The target is a rhodanese domain-containing protein from Actinomycetota.

Target sequence: MKKVTTLTVVAISAIAMLTGCSSTNEAIKKVDPVKFSEVIAQPGVIILDVRTPEEFNAGHITNAININLEGSDFSSEVSKLDKNATVAVYCRSGNRSGVATDQMAEIGFTDMYDMQGGIVDWEAAGGPVVK

Starting minibinder: ESFEELKREVAELRELLEGVPESREMREMVENFERKREEISEEDFRKGMSYLRRMRERLREILAEQQ

Predicted starting complex, target first:
């Protein structure tokens, strides 16, 4: 049926929505600090610290931006980021960053890395932090 | 013994890192861990060493992919 075929082909948005909906878990890669360090070395990667401002100011990964998951404006603030960019997300120990990446996948982010063990394990591995 | 173990691992990592020019973050991790060895507990040292071994495995994979 030409009408059905045309709608299916023209409905690239429907295919994109199926891909987005069916690949939410594929948008998020859970990685250790070694893999995280490899990821953030790539040009154009956004490093996102989802901890509180107090935690961030006490020490964070170089070039990280801070958007507090527990802030009332988390969704609106992350929506300003380029959803097509690779985003490397961390928190203190991995719990908050898991929640953050789930929400960001629903917003439309498609390429995210969630650091298991958070900045605590990053530092144990020798990962540098700045204030 | 732990001093000798760290020296062996760092020596191997430094050789591997020479073959991976985009490895600045990994270089910093190795140097930072080595510098802080005297300040960390045995438990934290064991955790850090496990990550250095993971890094060695990853560097070997990267080098194999270049060939």
């Amino acid at each position: 049926m030409k009408k059905v075929t045309t709608l299916t082909v023209v409905a690239i948005s429907a295919i994109a929505m199926l891909t987005g909906c069916s690949s939410t878990n594929e948008a998020i890669k859970k990685v250790d600090p070694v893999k995280f360090s490899e990821v953030i070395a790539q040009p154009g990667v956004i490093i996102l610290d989802v901890r509180t401002p107090e935690e961030f100011n006490a020490g964070h990964i170089t070039n990280a931006i801070n958007i507090n998951l527990e802030g009332s404006d988390f969704s609106s603030e992350v929506s300003k980021l380029d959803k097509n960019a690779t985003v490397a997300v961390y928190c203190r120990s991995g719990n908050r960053s898991g929640v953050a990446t789930d929400q960001m996948a629903e917003i439309g982010f498609t390429d995210m890395y969630d650091m298991q063990g958070g900045i605590v394990d990053w530092e144990a591995a020798g990962g540098p932090v700045v204030k | 013994e732990s001093f000798e173990e760290l020296k062996r691992e760092v020596a191997e990592l430094r050789e591997l890192l020479e073959g991976v020019p985009e490895s600045r973050e990994m270089r910093e991790m190795v140097e930072n861990f080595e510098r802080k060895r005297e300040e960390i507990s045995e438990e934290d040292f064991r955790k850090g060493m496990s990550y250095l071994r993971r890094m060695r495995e990853r560097l070997r994979e990267i080098l194999a992919e270049q060939q």

All structures and outcomes described here are computed predictions, and none has been measured in an experiment.

The first step makes M29N and R54V in the binder, and the pair is predicted to be very harmful. In the starting design, M29 on helix 2 lies against target A125, G126 and G127, while R54 on helix 3 forms a salt bridge with target D32. The variant cannot be placed reliably on the target. Losing either the nonpolar contact or the charge pair could be responsible, and the starting design remains the parent.

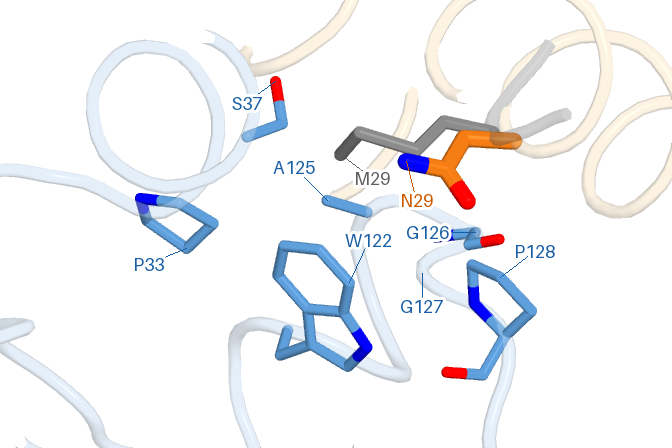
M29N, with the variant laid onto the parent's pose, showing the old side chain in gray, the new one in orange and target residues, including S37 and A125 to P128, in blue. Throughout, dashed lines are the polar contacts of just the one model drawn; the text goes by what most predictions agree on, which may be fewer bonds.

Next, L16K and E22A together are predicted to be helpful. Position 16, on helix 1, has no lasting contact with the target as either residue. On helix 2, E22 only grazes target A41, whereas A22 rests against target E38. Binder P21 now reaches target A41, M29 reaches target S37 and R58 reaches target V34, although E25 leaves target I40. Removing a carboxylate near an acidic target residue may let the helix settle closer, but neither change is tested alone. Both are carried forward in the new parent.

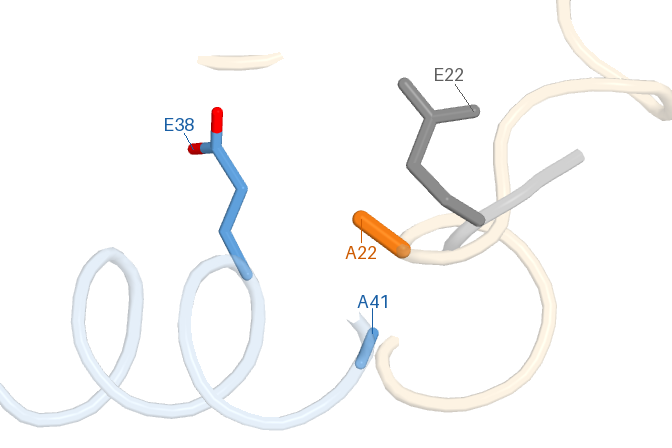
E22A beside target E38 and A41, with the old binder laid onto the new pose.

K47E is predicted to do great harm. In the parent, K47 on helix 3 pairs with target D121 and leans on target A124. A glutamate would face that aspartate with the same charge, which plausibly explains why no dependable binding pose emerges.

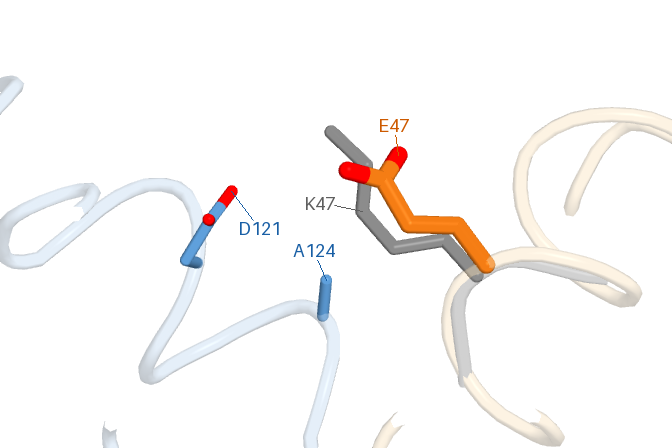
K47E near target D121 and A124, with the variant laid onto the parent's pose.

K7Y comes out as harmless, with no real gain. Neither the lysine nor the tyrosine engages the target from this spot on helix 1. Binder K47 sits more snugly against target D121, but the parent is kept.

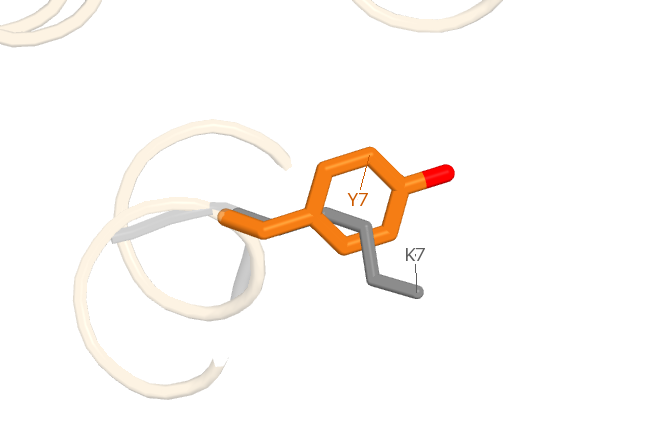
K7Y, with no target residue near enough to draw.

For K47A, the prediction is very harmful. Alanine gives up both the salt bridge to target D121 and the contact with target A124. Since it introduces no repulsion, the lysine itself appears to be valuable, and merely avoiding a negative charge here is not enough.

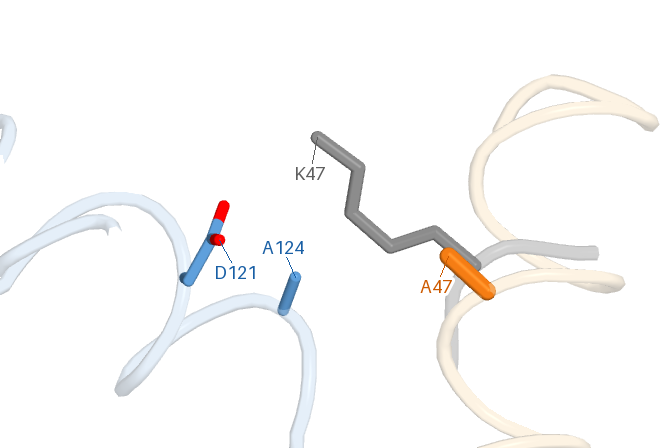
K47A with target D121 and A124.

E28A is predicted to be harmless, and it is not adopted. The glutamate on helix 2 lies against target P128, while the alanine only brushes target G126. The contact with the proline therefore seems dispensable.

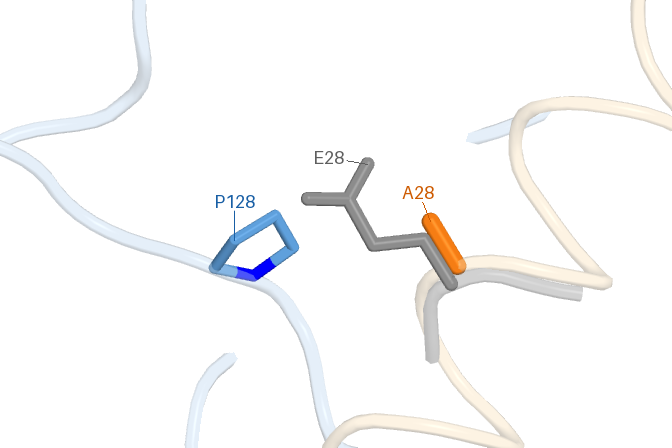
E28A beside target P128.

Combining E28N with M29Q is predicted to be strongly harmful. N28 loses target P128 and just skims target G126. Q29 gains a hydrogen bond to target S37 and still meets G126, but it lacks the methionine's contacts with target A125 and G127. Because alanine is tolerated at binder position 28, suspicion falls on M29Q, where a polar amide may be a poor substitute for a flexible, nonpolar side chain spread over small residues. The paired step cannot prove this.

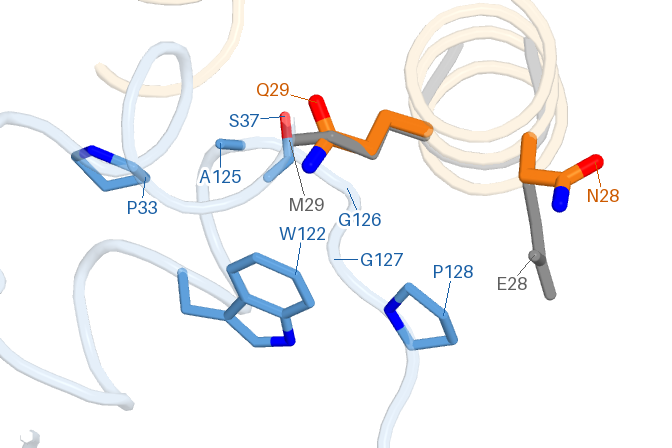
E28N and M29Q with target residues including S37 and A125 to P128.

The step to R58K is also predicted to be very harmful. R58, on helix 3, forms a salt bridge with target E38 and covers target V34, while sitting near the positive charge of target K35. Lysine keeps the salt bridge and the unfavorable neighbor but loses V34. Charge alone is apparently insufficient, and the longer reach and flat guanidinium group of arginine may supply packing that lysine cannot.

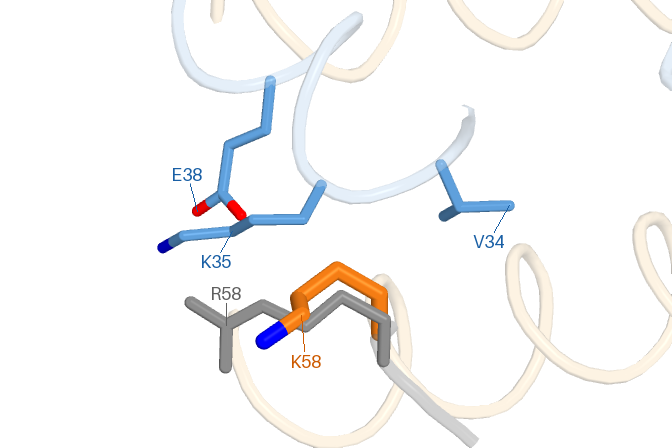
R58K with target V34, K35 and E38.

N32S is predicted to be harmful, though less severely. Both asparagine and serine touch target G126 and hydrogen-bond to its backbone, while binder E28 slips off target P128 in the variant. That contact looked dispensable earlier, so the contacts do not fully explain the result. The shorter serine may make the same bond with poorer geometry.

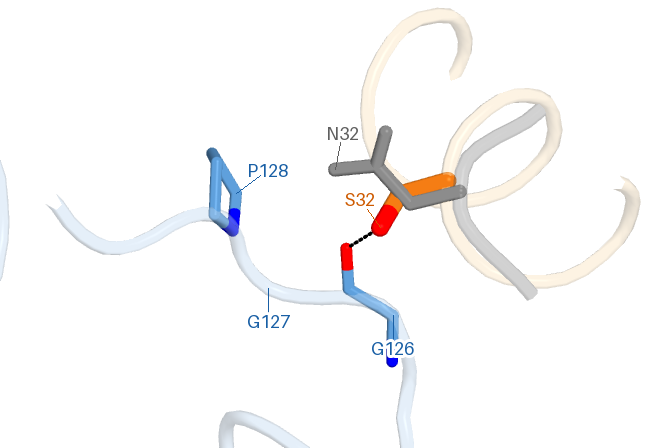
N32S beside target G126, G127 and P128.

Making R54E and R58F together does great predicted harm. Binder R54 lies against target D32 and V34 and pairs with the aspartate, whereas E54 brings a negative charge up to it. F58 touches target E38 but cannot form a salt bridge, and it no longer covers V34. Elsewhere, binder P21 gains target Q42 and M29 loses target S37. The loss of charge pairing is the likely cause, though the blame cannot be divided between the changes.

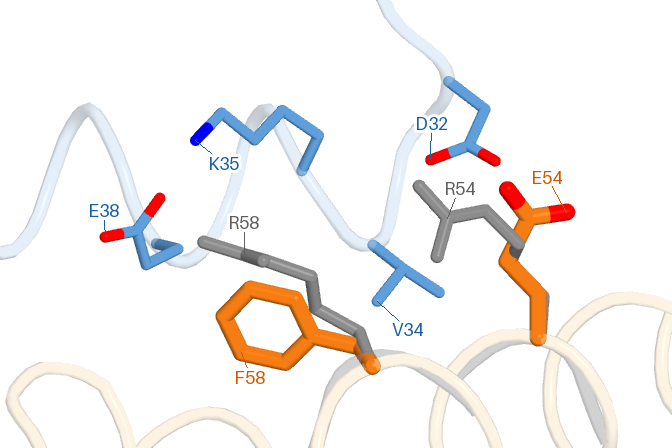
R54E and R58F with target D32, V34, K35 and E38.

M29H, made alone, is predicted to be very harmful. The methionine spans target S37, A125, G126 and G127, and with histidine the binder finds no convincing position on the target. A rigid, polar ring probably cannot follow this surface, a reading that fits the poor results of the pairs containing asparagine or glutamine here.

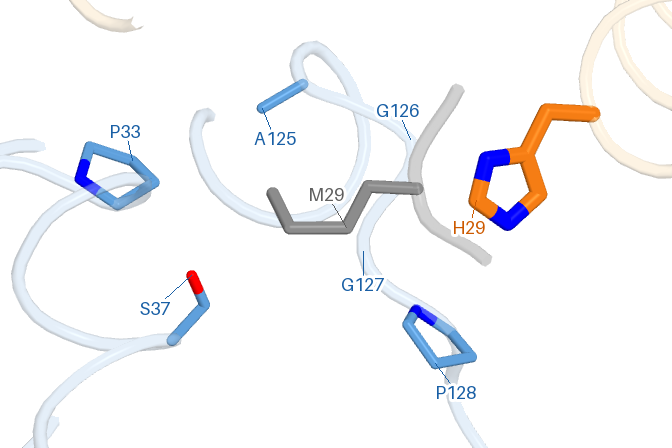
M29H, with the variant laid onto the parent's pose, near target P33, S37 and A125 to P128.

I62T is harmless in the prediction. The isoleucine on helix 3 has only a glancing contact with target E38, and threonine makes no steady one. Binder M26 and R58 close in on that glutamate, and K47 on target D121, but there is no net benefit and the parent stands.

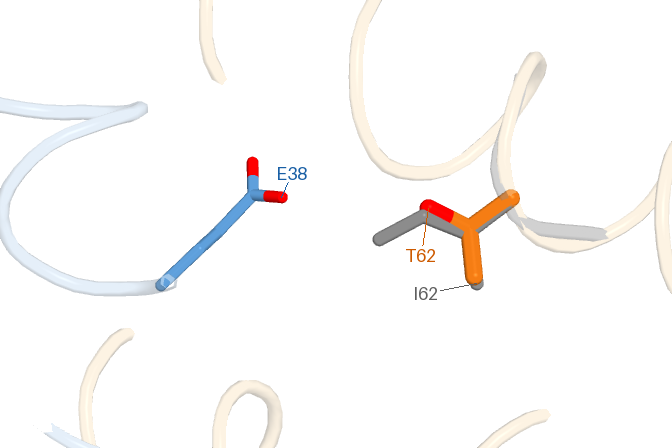
I62T near target E38.

R14L is predicted to be helpful. Neither residue at this helix 1 position holds a contact with the target, and the only gain at the interface is closer packing of binder K47 against target D121. The same gain accompanies K7Y and I62T without benefit, so the contacts do not account for the improvement. An effect on the binder's own fold is possible. R14L joins L16K and E22A in the parent.

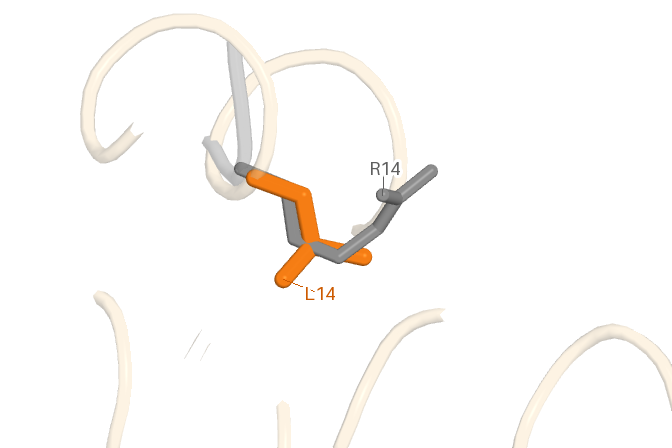
R14L, with no target residue close enough to appear.

With L52M, the predicted effect is neutral. This helix 3 position stays clear of the target as leucine or methionine, and swapping one nonpolar side chain for another presumably disturbs little. The leucine is retained.

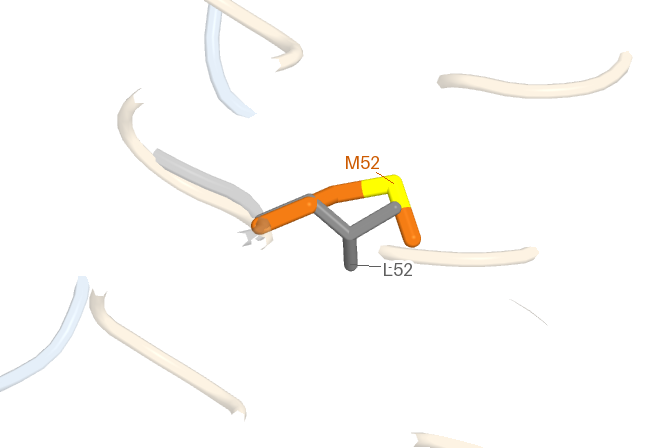
L52M, with no target residue within drawing range.

E28Q and K36R are predicted to be harmless as a pair. Q28 rests on target P128 as the glutamate does, and R36 preserves the lysine's hydrogen bond to the backbone of target E123. Binder R54 picks up a contact with target V34. Each new side chain seems to do the job of the old one, and neither is carried forward.

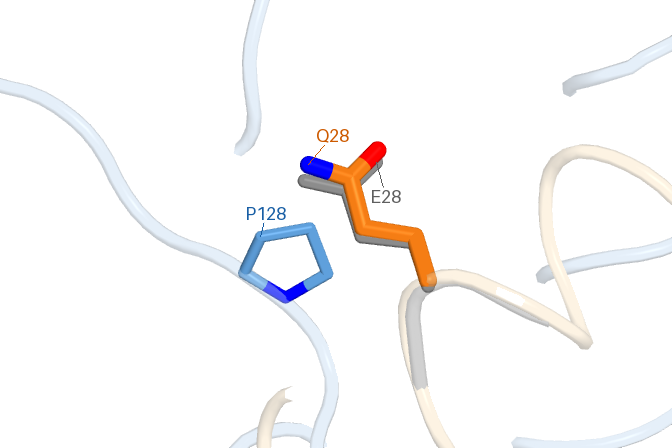
E28Q beside target P128.

Changing the binder's own residue 38, E38R, makes no appreciable predicted difference. This helix 2 position has no sustained contact with the target before or after, which probably explains why it tolerates a charge reversal. The parent is unchanged.

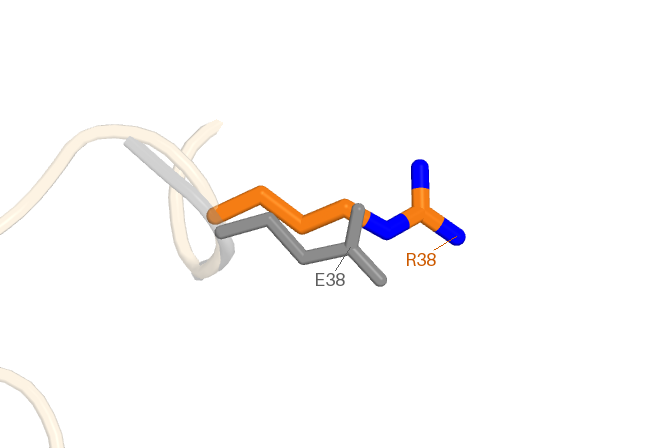
Binder change E38R, with no target residue near enough to show.

The best design carries R14L, L16K and E22A. It is predicted to be far better than the starting design, with a confidently modelled interface.

Final sequence: ESFEELKREVAELLEKLEGVPASREMREMVENFERKREEISEEDFRKGMSYLRRMRERLREILAEQQ

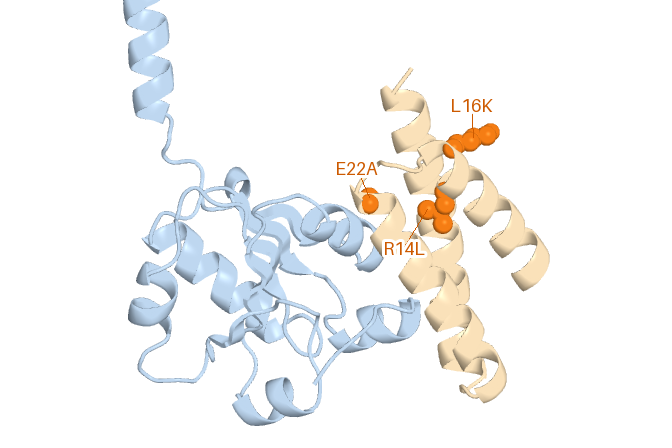
The whole final complex, with the target in pale blue, the binder in pale orange and the side chains changed by R14L, L16K and E22A as orange spheres.

The predictions favor a binder that meets this target's acidic residues with positive side chains along helix 3: lysine at 47 for target D121, arginine at 58 for target E38 and V34, and probably arginine at 54 for target D32, although that position is changed only in pairs. Between them, binder Y51 lies over target P33, V34 and A125 and hydrogen-bonds to D121, while binder M55 meets target V34. Both look central, but neither is tested.

On helix 2, the predictions favor methionine at 29 against target S37 and A125 to G127, and asparagine over serine at 32 for the backbone of target G126. A small, uncharged residue at binder position 22 appears to suit the surface near target E38, though that evidence is shared with L16K. Binder positions 28, 36 and 62 accept the substitutions tried, and changes away from the interface are mostly neutral, with leucine at 14 a predicted benefit. The things to avoid are polar replacements for M29, removing or reversing the charges that face the target's acids, and assuming that lysine can stand in for R58.